# Fitting a minibinder to the strands of a putative hydrolase

A surface built from beta strands poses a mixed chemical problem. Its valines and leucines offer nonpolar patches to cover, but threonines, acidic side chains and backbone groups lie among them, and these are costly to pull out of water without a new partner. Here that surface belongs to a putative hydrolase from Actinomycetes, and the binder is a helical protein of 67 residues. None of these binders has been made or tested, so all structures and binding effects are predictions.

Target sequence: MKIVQAASAVIVDTDGRVLLIKRGHEPQKGKWSVPGGRVEAGETPGQAAVREVAEETGLQVVVGEQLWTATVPFEDERLYEVHDFAATVLGGELHSGDDADDARWVAPAELDTLPLATGLRERLRTAGIG

Starting binder: QRRLLTKEEVQRVVEEIMRTEEYQRLARRGAKMLYVLVRWAAVGLANMGKTAEEIKAILRPFLRRQQ

Predicted starting complex, target first:
């Protein structure tokens, strides 16, 4: 069993909207999730979250505290450990990355109707979002 | 070499920012997540090694842009 480190960013605006991306690939293709990806050599999980947000959305963020850690099995020999950080947008302009089908600010009321990645709705609620 | 701000120091910076006109104007508009957003950003900038003055210099213009 190999543990793969990943990181994601939970980004809110002043109105309480959350920045989500639509997954373009399996698993959970078509589901909405927070931006993120694998931690690369030489970076911390927080640094990975910042880089992935920029790559996937064009936004420049600062990450604060870690909000949770999720464990996601992938294939029969890998286990993803995903570190989810609080983040604030300080710059950039929102656009979707190459393979993301959409990236958008999602209002709290819409969080209950969008097809979200497994477990995300409850984690957001526990963190006081939505 | 450079020491990081303590939690108490970061909280004082947040409180100073809350007293600015930039923050107060947004608060009067009813921005729901304003405190949380400022606190998250202040903590993050502090963890990057920014000083109290640097944090204020970054966040006051950011708040103006939210108008």
């Amino acid at each position: 069993m190999k543990i793969v480190q990943a990181a994601s960013a939970v980004i809110v605006d002043t109105d309480g909207r959350v920045l989500l991306i639509k997954r373009g690939h399996e698993p959970q293709k078509g589901k909405w999730s927070v931006p993120g990806g694998r931690v690369e050599a030489g970076e911390t999980p927080g640094q990975a979250a910042v880089r992935e947000v920029a790559e996937e959305t064009g936004l420049q963020v600062v990450v604060g505290e870690q909000l949770w850690t999720a464990t996601v099995p992938f294939e029969d020999e890998r286990l993803y450990e995903v570190h989810d950080f609080a983040a604030t947008v300080l710059g950039g302009e929102l656009h979707s990355g190459d393979d993301a089908d959409d990236a958008r600010w999602v209002a709290p009321a819409e969080l209950d109707t969008l097809p979200l990645a497994t477990g995300l709705r409850e984690r957001l609620r526990t963190a006081g979002i939505g | 070499q450079r020491r990081l701000l303590t939690k108490e120091e970061v909280q004082r910076v947040v409180e100073e920012i809350m007293r600015t006109e930039e923050y107060q104007r947004l608060a009067r508009r009813g921005a729901k997540m304003l405190y949380v957003l400022v606190r998250w950003a202040a903590v993050g900038l502090a963890n990057m090694g920014k000083t109290a003055e640097e944090i204020k210099a970054i966040l006051r213009p950011f708040l103006r842009r939210q108008q």

Each step makes one or more swaps in the parent sequence, the best binder so far. Swaps carry forward only when the variant ranks better.

1. Leu59Phe enlarges a helix 4 residue that just grazes target Leu90. The variant ranks worse. Phe59 finds no lasting contact, although binder Ile58 now meets Leu90. The ring may disturb the binder's own packing while adding little to the interface.

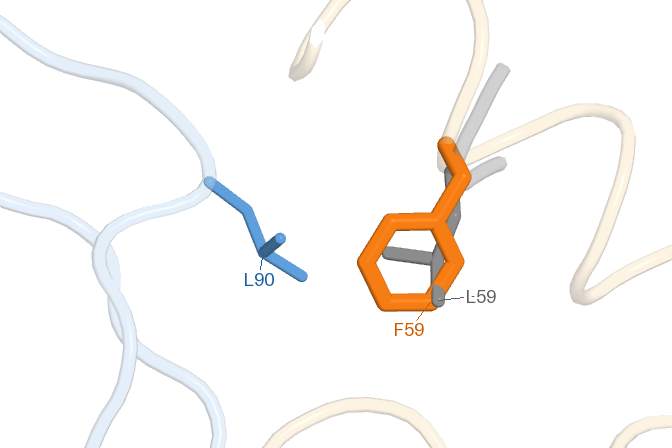
Leu59Phe beside target Leu90, with the old side chain gray, the new one orange and the target blue. Here and below, any dashes link polar atoms that lie close in one sampled model; only those that persist from model to model count as bonds in the text.

2. Leu37Gln, Val43Ser and Lys50Leu come together. In helix 3, Leu37 lies against target Asp13, Thr14 and Thr88, and Val43 skims target Gly64 and Glu65; loop residue Lys50 has no regular partner. Predicted affinity is lower. Gln37 hydrogen-bonds to the target's Val12 backbone and Thr88, while Ser43 and Leu50 stay unengaged. New hydrogen bonds may only repay the cost of shedding water.

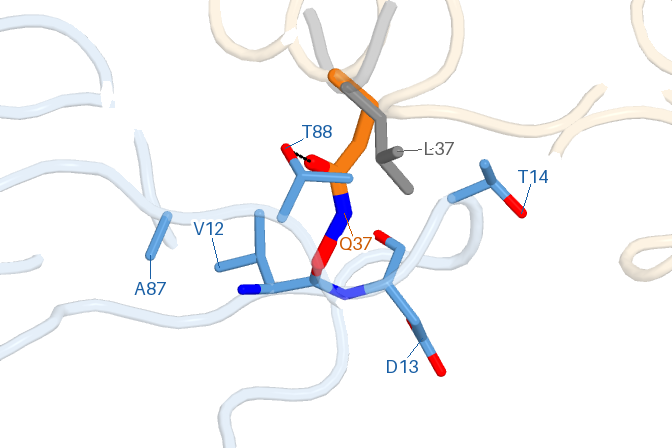
Leu37Gln with target Val12, Asp13, Thr14, Ala87 and Thr88.

3. Lys32Ala, Arg39Gln and Met48Phe change a loop residue whose backbone bonds to target Thr14, a salt bridge partner of target Glu65, and a marginal neighbor of target Val62. This combination ranks worse. Ala32 keeps the backbone bond, but Gln39 and Phe48 have no stable contacts. The lost charge pair is one plausible cause.

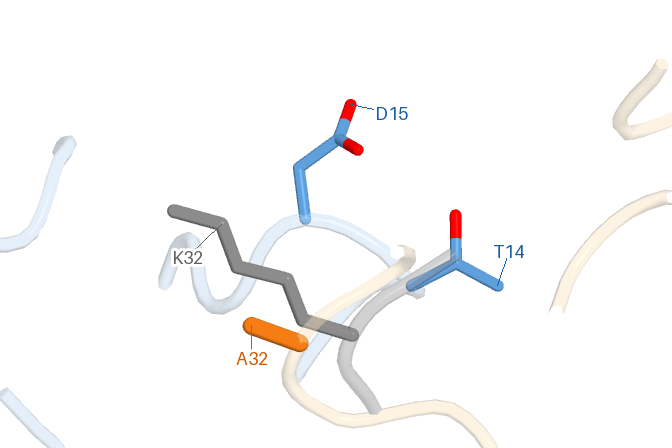
Lys32Ala near target Thr14 and Asp15.

4. Leu37Phe replaces the leucine that covers target Asp13, Thr14 and Thr88 and bonds to Thr88 through its backbone. The ranking is about the same. Phe37 covers the same residues without that bond, and binder Lys32 loses its bond too, while Met33 and Leu34 gain target contacts. Gains and losses appear to cancel.

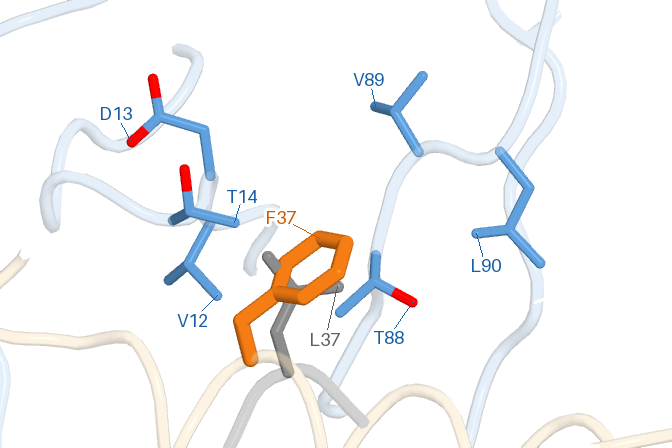
Leu37Phe with target Val12 to Thr14 and Thr88 to Leu90.

5. Arg39Ile, Val43Tyr and Arg65Phe alter the salt bridge to target Glu65, a light contact beside it, and a hydrogen bond from helix 4 to the target's Leu90 backbone. Predicted affinity is far lower, and the binder cannot be placed reliably. Lost polar interactions or crowding by the rings could be responsible.

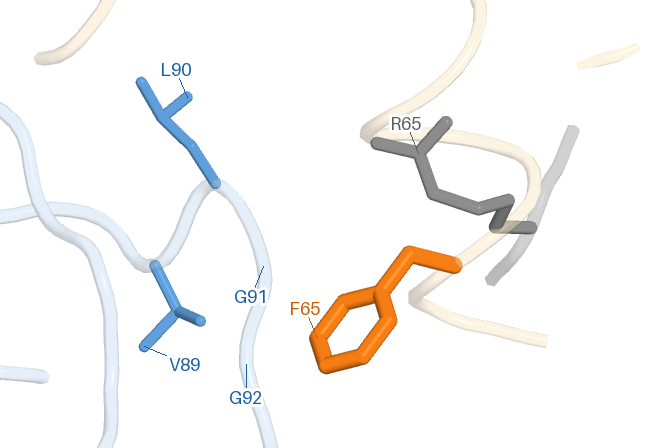
Arg65Phe beside target Val89, Leu90, Gly91 and Gly92.

6. Lys32Arg accompanies Trp40Ser and Gly44Val. Lys32 shares a backbone bond with target Thr14. From helix 3, Trp40 spans target Val12, Leu67, Ala86 and Ala87, and Gly44 lightly meets target Val62 to Gly64. The design ranks far worse, with no dependable binding geometry. Serine probably leaves a nonpolar patch uncovered, and valine may prop the helix away from the strand.

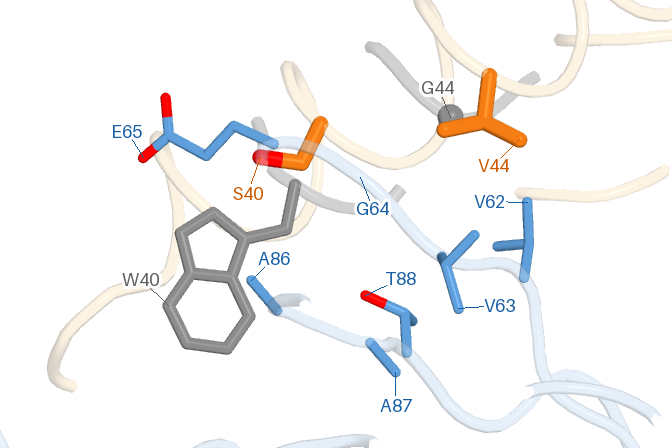
Trp40Ser and Gly44Val with target Val62 to Glu65 and Ala86 to Thr88.

7. Trp40Leu, Ala41Leu and Phe62Glu replace that same tryptophan, an alanine resting on target Thr88, and a helix 4 ring against target Leu90. Predicted affinity is much lower, and the arrangement of the complex is uncertain. Reduced coverage at 40, extra bulk at 41 and a charge facing leucine are all possible causes.

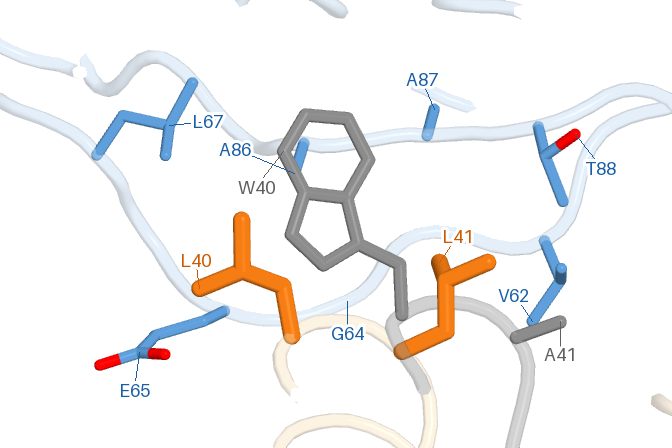
Trp40Leu and Ala41Leu among target residues including Val62, Leu67, Ala86 and Thr88.

8. Arg28Lys, at a helix 2 position without a regular target partner, is paired with Leu37Gln, over target Asp13, Thr14 and Thr88. Predicted affinity is essentially unchanged. Gln37 bonds to the backbones of target Val12 and Thr14. Glutamine seems tolerated here, which points suspicion in step 2 toward the other swaps.

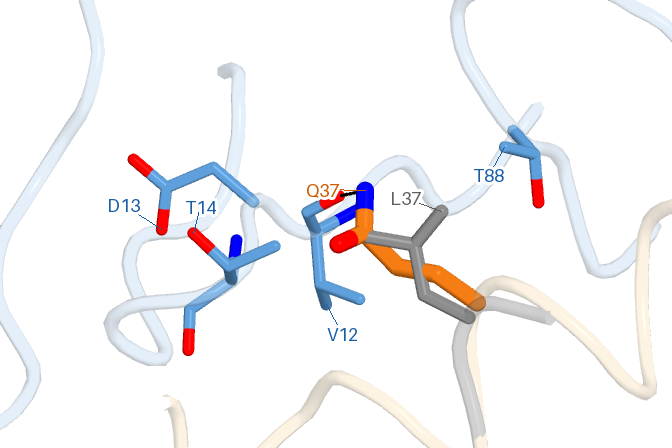
Leu37Gln with target Val12, Asp13, Thr14 and Thr88.

9. Arg39Gly and Arg65Tyr replace the arginines that reach target Glu65 and the target's Leu90 backbone. The pair ranks far worse and yields no trustworthy complex. Besides removing the salt bridge, glycine may loosen helix 3, though its effect cannot be separated from the tyrosine's.

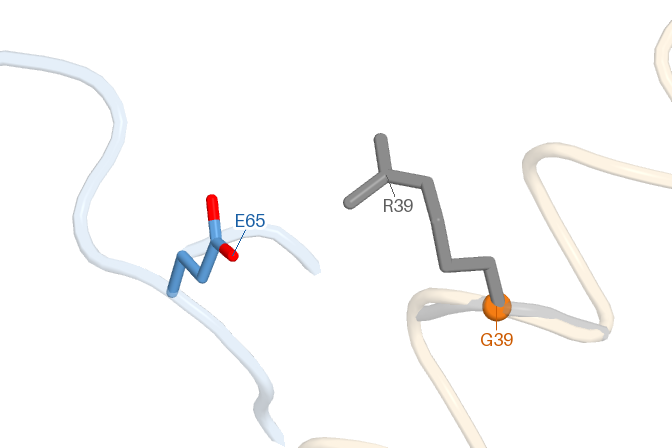
Arg39Gly near target Glu65, with the variant laid onto the parent's pose.

10. Gly44Asn alone adds a side chain where helix 3 brushes target Val62, Val63 and Gly64. Predicted affinity is far lower, with no clear placement for the binder. Glycine probably lets the helix approach the strand closely, so a residue with little contact can matter for the space it leaves.

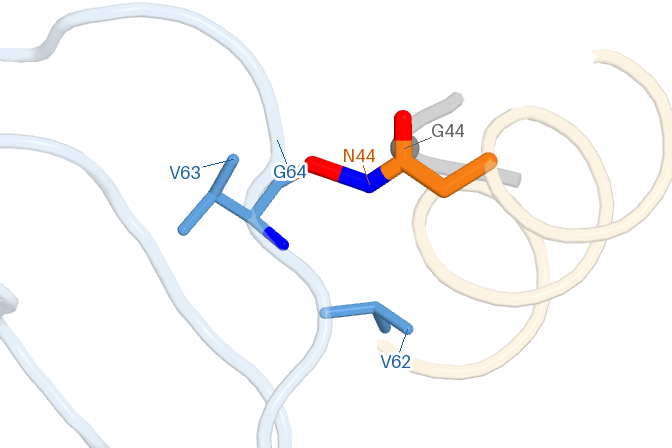
Gly44Asn opposite target Val62, Val63 and Gly64.

11. Lys32Glu, Leu34Tyr and Arg65His change a residue backbone-bonded to target Thr14, another that grazes it, and the arginine bonded to target Leu90. The result ranks worse. Tyr34 settles against Thr14, but Glu32 and His65 disengage, and binder Met33 loses its backbone bond. Repulsion between Glu32 and target Asp15 may contribute.

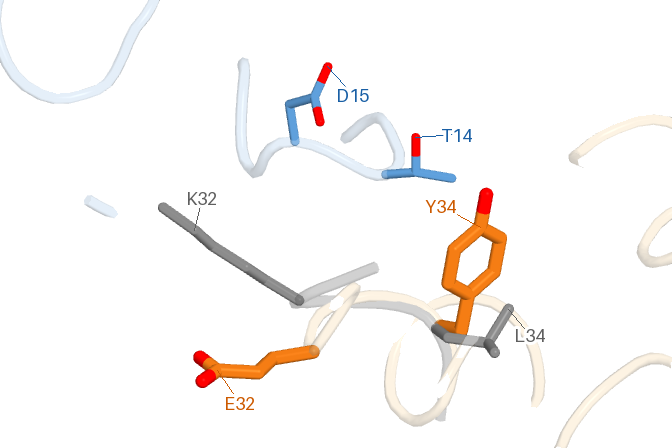
Lys32Glu and Leu34Tyr beside target Thr14 and Asp15.

12. Met33His and Leu37Pro act around the start of helix 3. Met33 contacts target Val12, Thr14 and Gly16, and Leu37 covers target Asp13, Thr14 and Thr88. Predicted affinity is far higher, and this becomes the parent sequence. His33 lies against target Asp15 and Gly16, while Pro37 meets Val12 and Thr14 and keeps the backbone bond to Thr88. Binder Leu34 and Phe62 also close on Thr14. Compact, rigid proline may help seat the helix, and histidine may suit the acidic loop, but neither is tried alone.

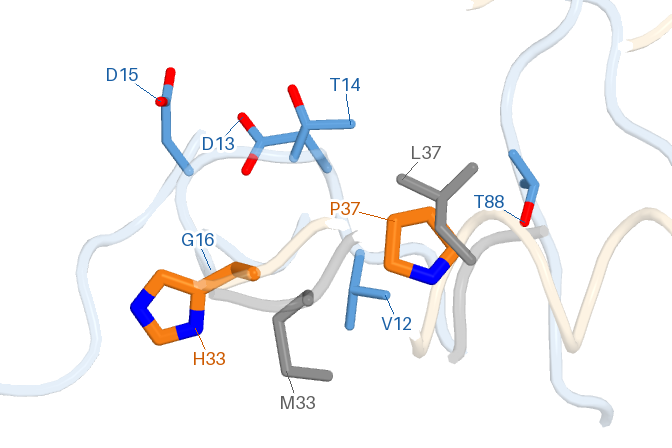
Leu37Pro and Met33His with target Val12 to Gly16 and Thr88.

13. Met48Gln changes a helix 3 residue in glancing contact with target Val62. It ranks better and is carried forward. Gln48 touches Val62 just as lightly, so the contacts do not explain the gain. A polar side chain may simply suit this rim position.

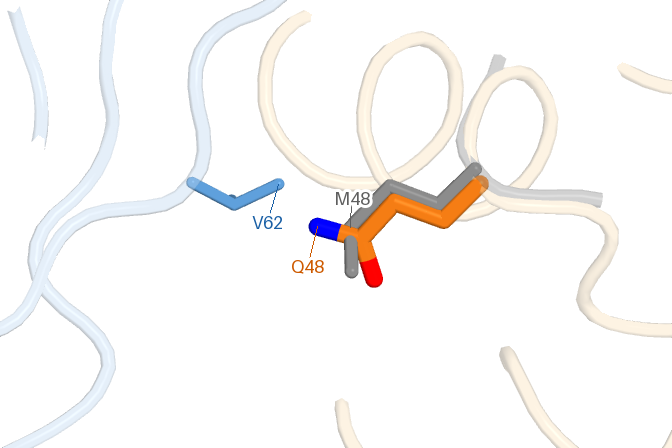
Met48Gln beside target Val62.

14. Val43Leu, Arg65Tyr and Gln66Lys are next. In this parent, Val43 rests on target Gly64, Arg65 bonds to target Leu90, and Gln66 hydrogen-bonds to target Thr14. The variant ranks far worse. Leu43 shifts to target Glu65, while Tyr65 and Lys66 keep only faint contacts. A looser hold by the end of helix 4 is one possible reason.

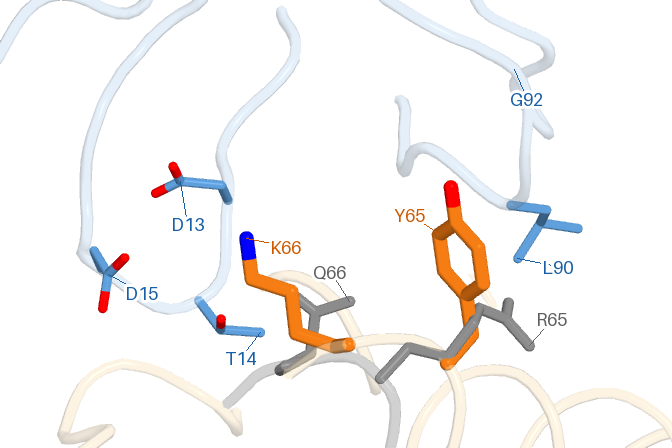
Arg65Tyr and Gln66Lys with target Asp13 to Asp15, Leu90 and Gly92.

15. Lys32Pro changes a loop residue now without a regular partner, and Pro37Leu restores leucine where proline meets target Val12 and Thr14. Predicted affinity is far lower. Leu37 recovers its original contacts and Pro32 reaches target Asp15, but binder His33, Leu34 and Val36 all lose contacts. This supports a role for Pro37, although Pro32 could itself distort the loop.

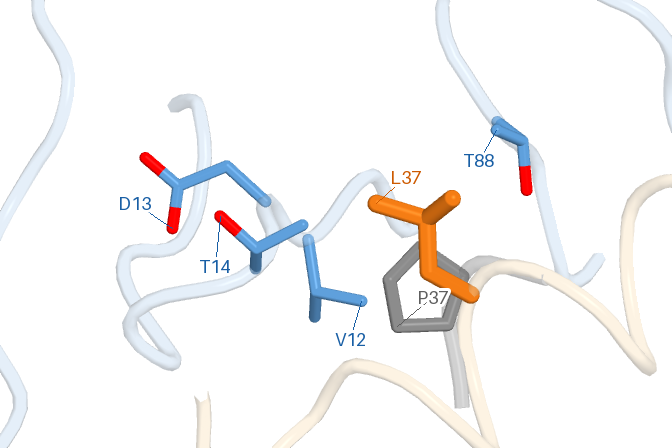
Pro37Leu with target Val12, Asp13, Thr14 and Thr88.

16. His33Leu and Val43Phe replace the histidine along target Thr14, Asp15 and Gly16 and the valine on target Gly64. Together they rank worse. Leu33 contacts target Val12 and Gly16 and gains a backbone bond to Thr14, but leaves Asp15; Phe43 finds no lasting partner. Either lost contact could outweigh the added backbone bonding.

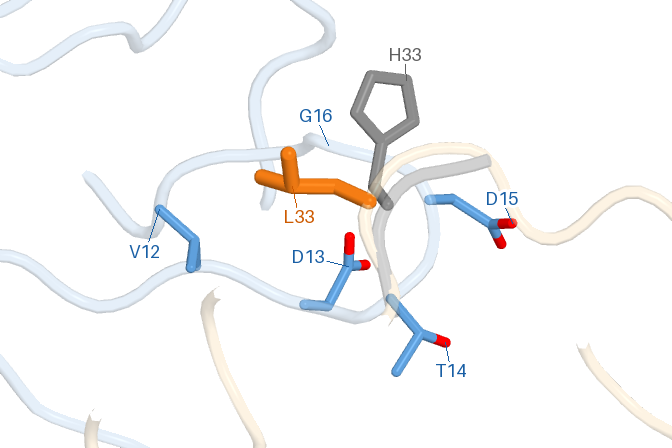
His33Leu alongside target Val12 to Gly16.

17. Leu34Arg and Ala41Gly change helix 3 residues lying on target Thr14 and Thr88, respectively. The ranking hardly moves. Each new residue bonds to the same partner through its backbone, and binder Arg29 forms a salt bridge with target Asp15. Lost nonpolar contacts with target Val12 and Leu90 seem to offset these gains.

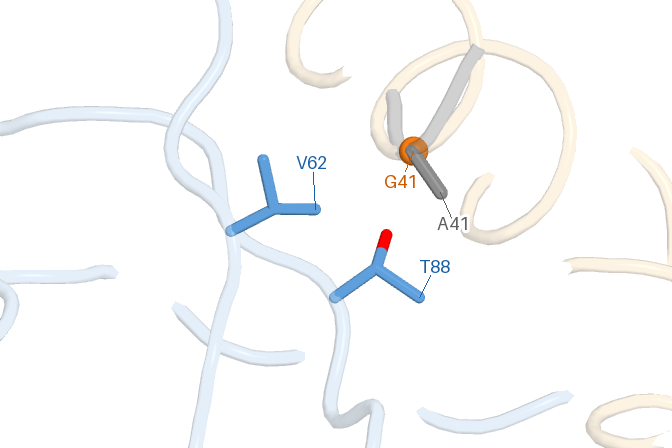
Ala41Gly near target Val62 and Thr88.

18. Arg65Lys keeps the positive charge of the residue bonded to the target's Leu90 backbone. Predicted affinity stays about level. Lys65 makes no persistent contact, so that hydrogen bond looks dispensable, and its loss alone is unlikely to explain the earlier setbacks involving this position.

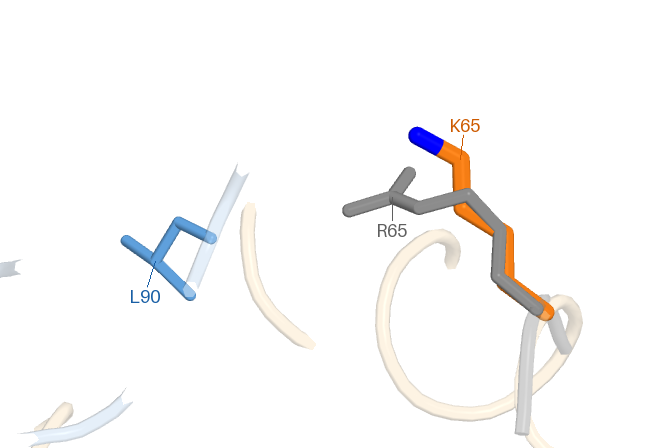
Arg65Lys beside target Leu90.

19. Leu34Val, Asn47Gln and Phe62Tyr are combined. Leu34 touches target Thr14, Asn47 has no regular partner, and Phe62 spans target Thr14, Thr88 and Leu90. The design ranks better, and all three swaps are kept. Val34 and Tyr62 retain those contacts, Gln47 just reaches target Val63 to Glu65, and binder Ile58 meets Leu90. A subtly closer fit is plausible, but no single swap can take the credit.

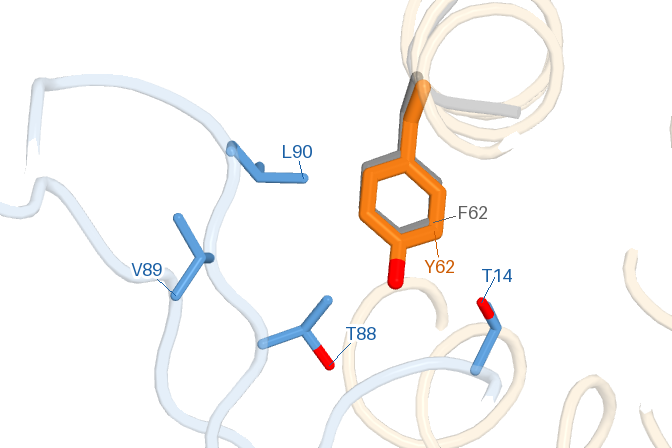
Phe62Tyr with target Thr14, Thr88, Val89 and Leu90.

The best design carries Met33His, Leu34Val, Leu37Pro, Asn47Gln, Met48Gln and Phe62Tyr. It ranks far better than the start, and its interface is predicted with confidence.

Final binder: QRRLLTKEEVQRVVEEIMRTEEYQRLARRGAKHVYVPVRWAAVGLAQQGKTAEEIKAILRPYLRRQQ

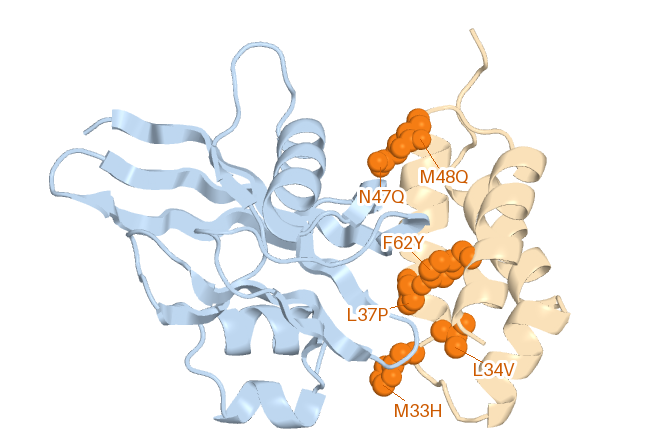
The whole final complex, with the target pale blue, the binder pale orange and side chains that differ from the start as orange spheres.

For this target, the predictions favor a helix seated close against the strands. Binder Trp40 supplies a broad nonpolar surface over target Val10, Val12, Leu67, Ala86, Ala87 and Ile129. Small residues belong nearby: alanine or glycine at 41, facing target Thr88, and glycine at 44. Binder Leu45 covers target Val62, while Ile58 and an aromatic ring at binder position 62 cover target Leu90.

Around the target's Thr14 and Asp15 loop, the favored pairing is binder His33 with Pro37, supported by Val34, Val36 and Gln66. At the binder's rim, glutamine is preferred to methionine at 48, and either arginine or lysine serves at 65. Arg39 and Val43 are prudent to keep, since every variant replacing them ranks worse, though always alongside other swaps.

The clearest things to avoid in the binder are added bulk at 44 and phenylalanine at 59. Combined swaps also caution against shrinking Trp40, placing acidic residues at 32 or 62, and putting an aromatic ring at 65. Extra hydrogen bonds do not reliably raise predicted affinity here, and a close fit appears to count for more.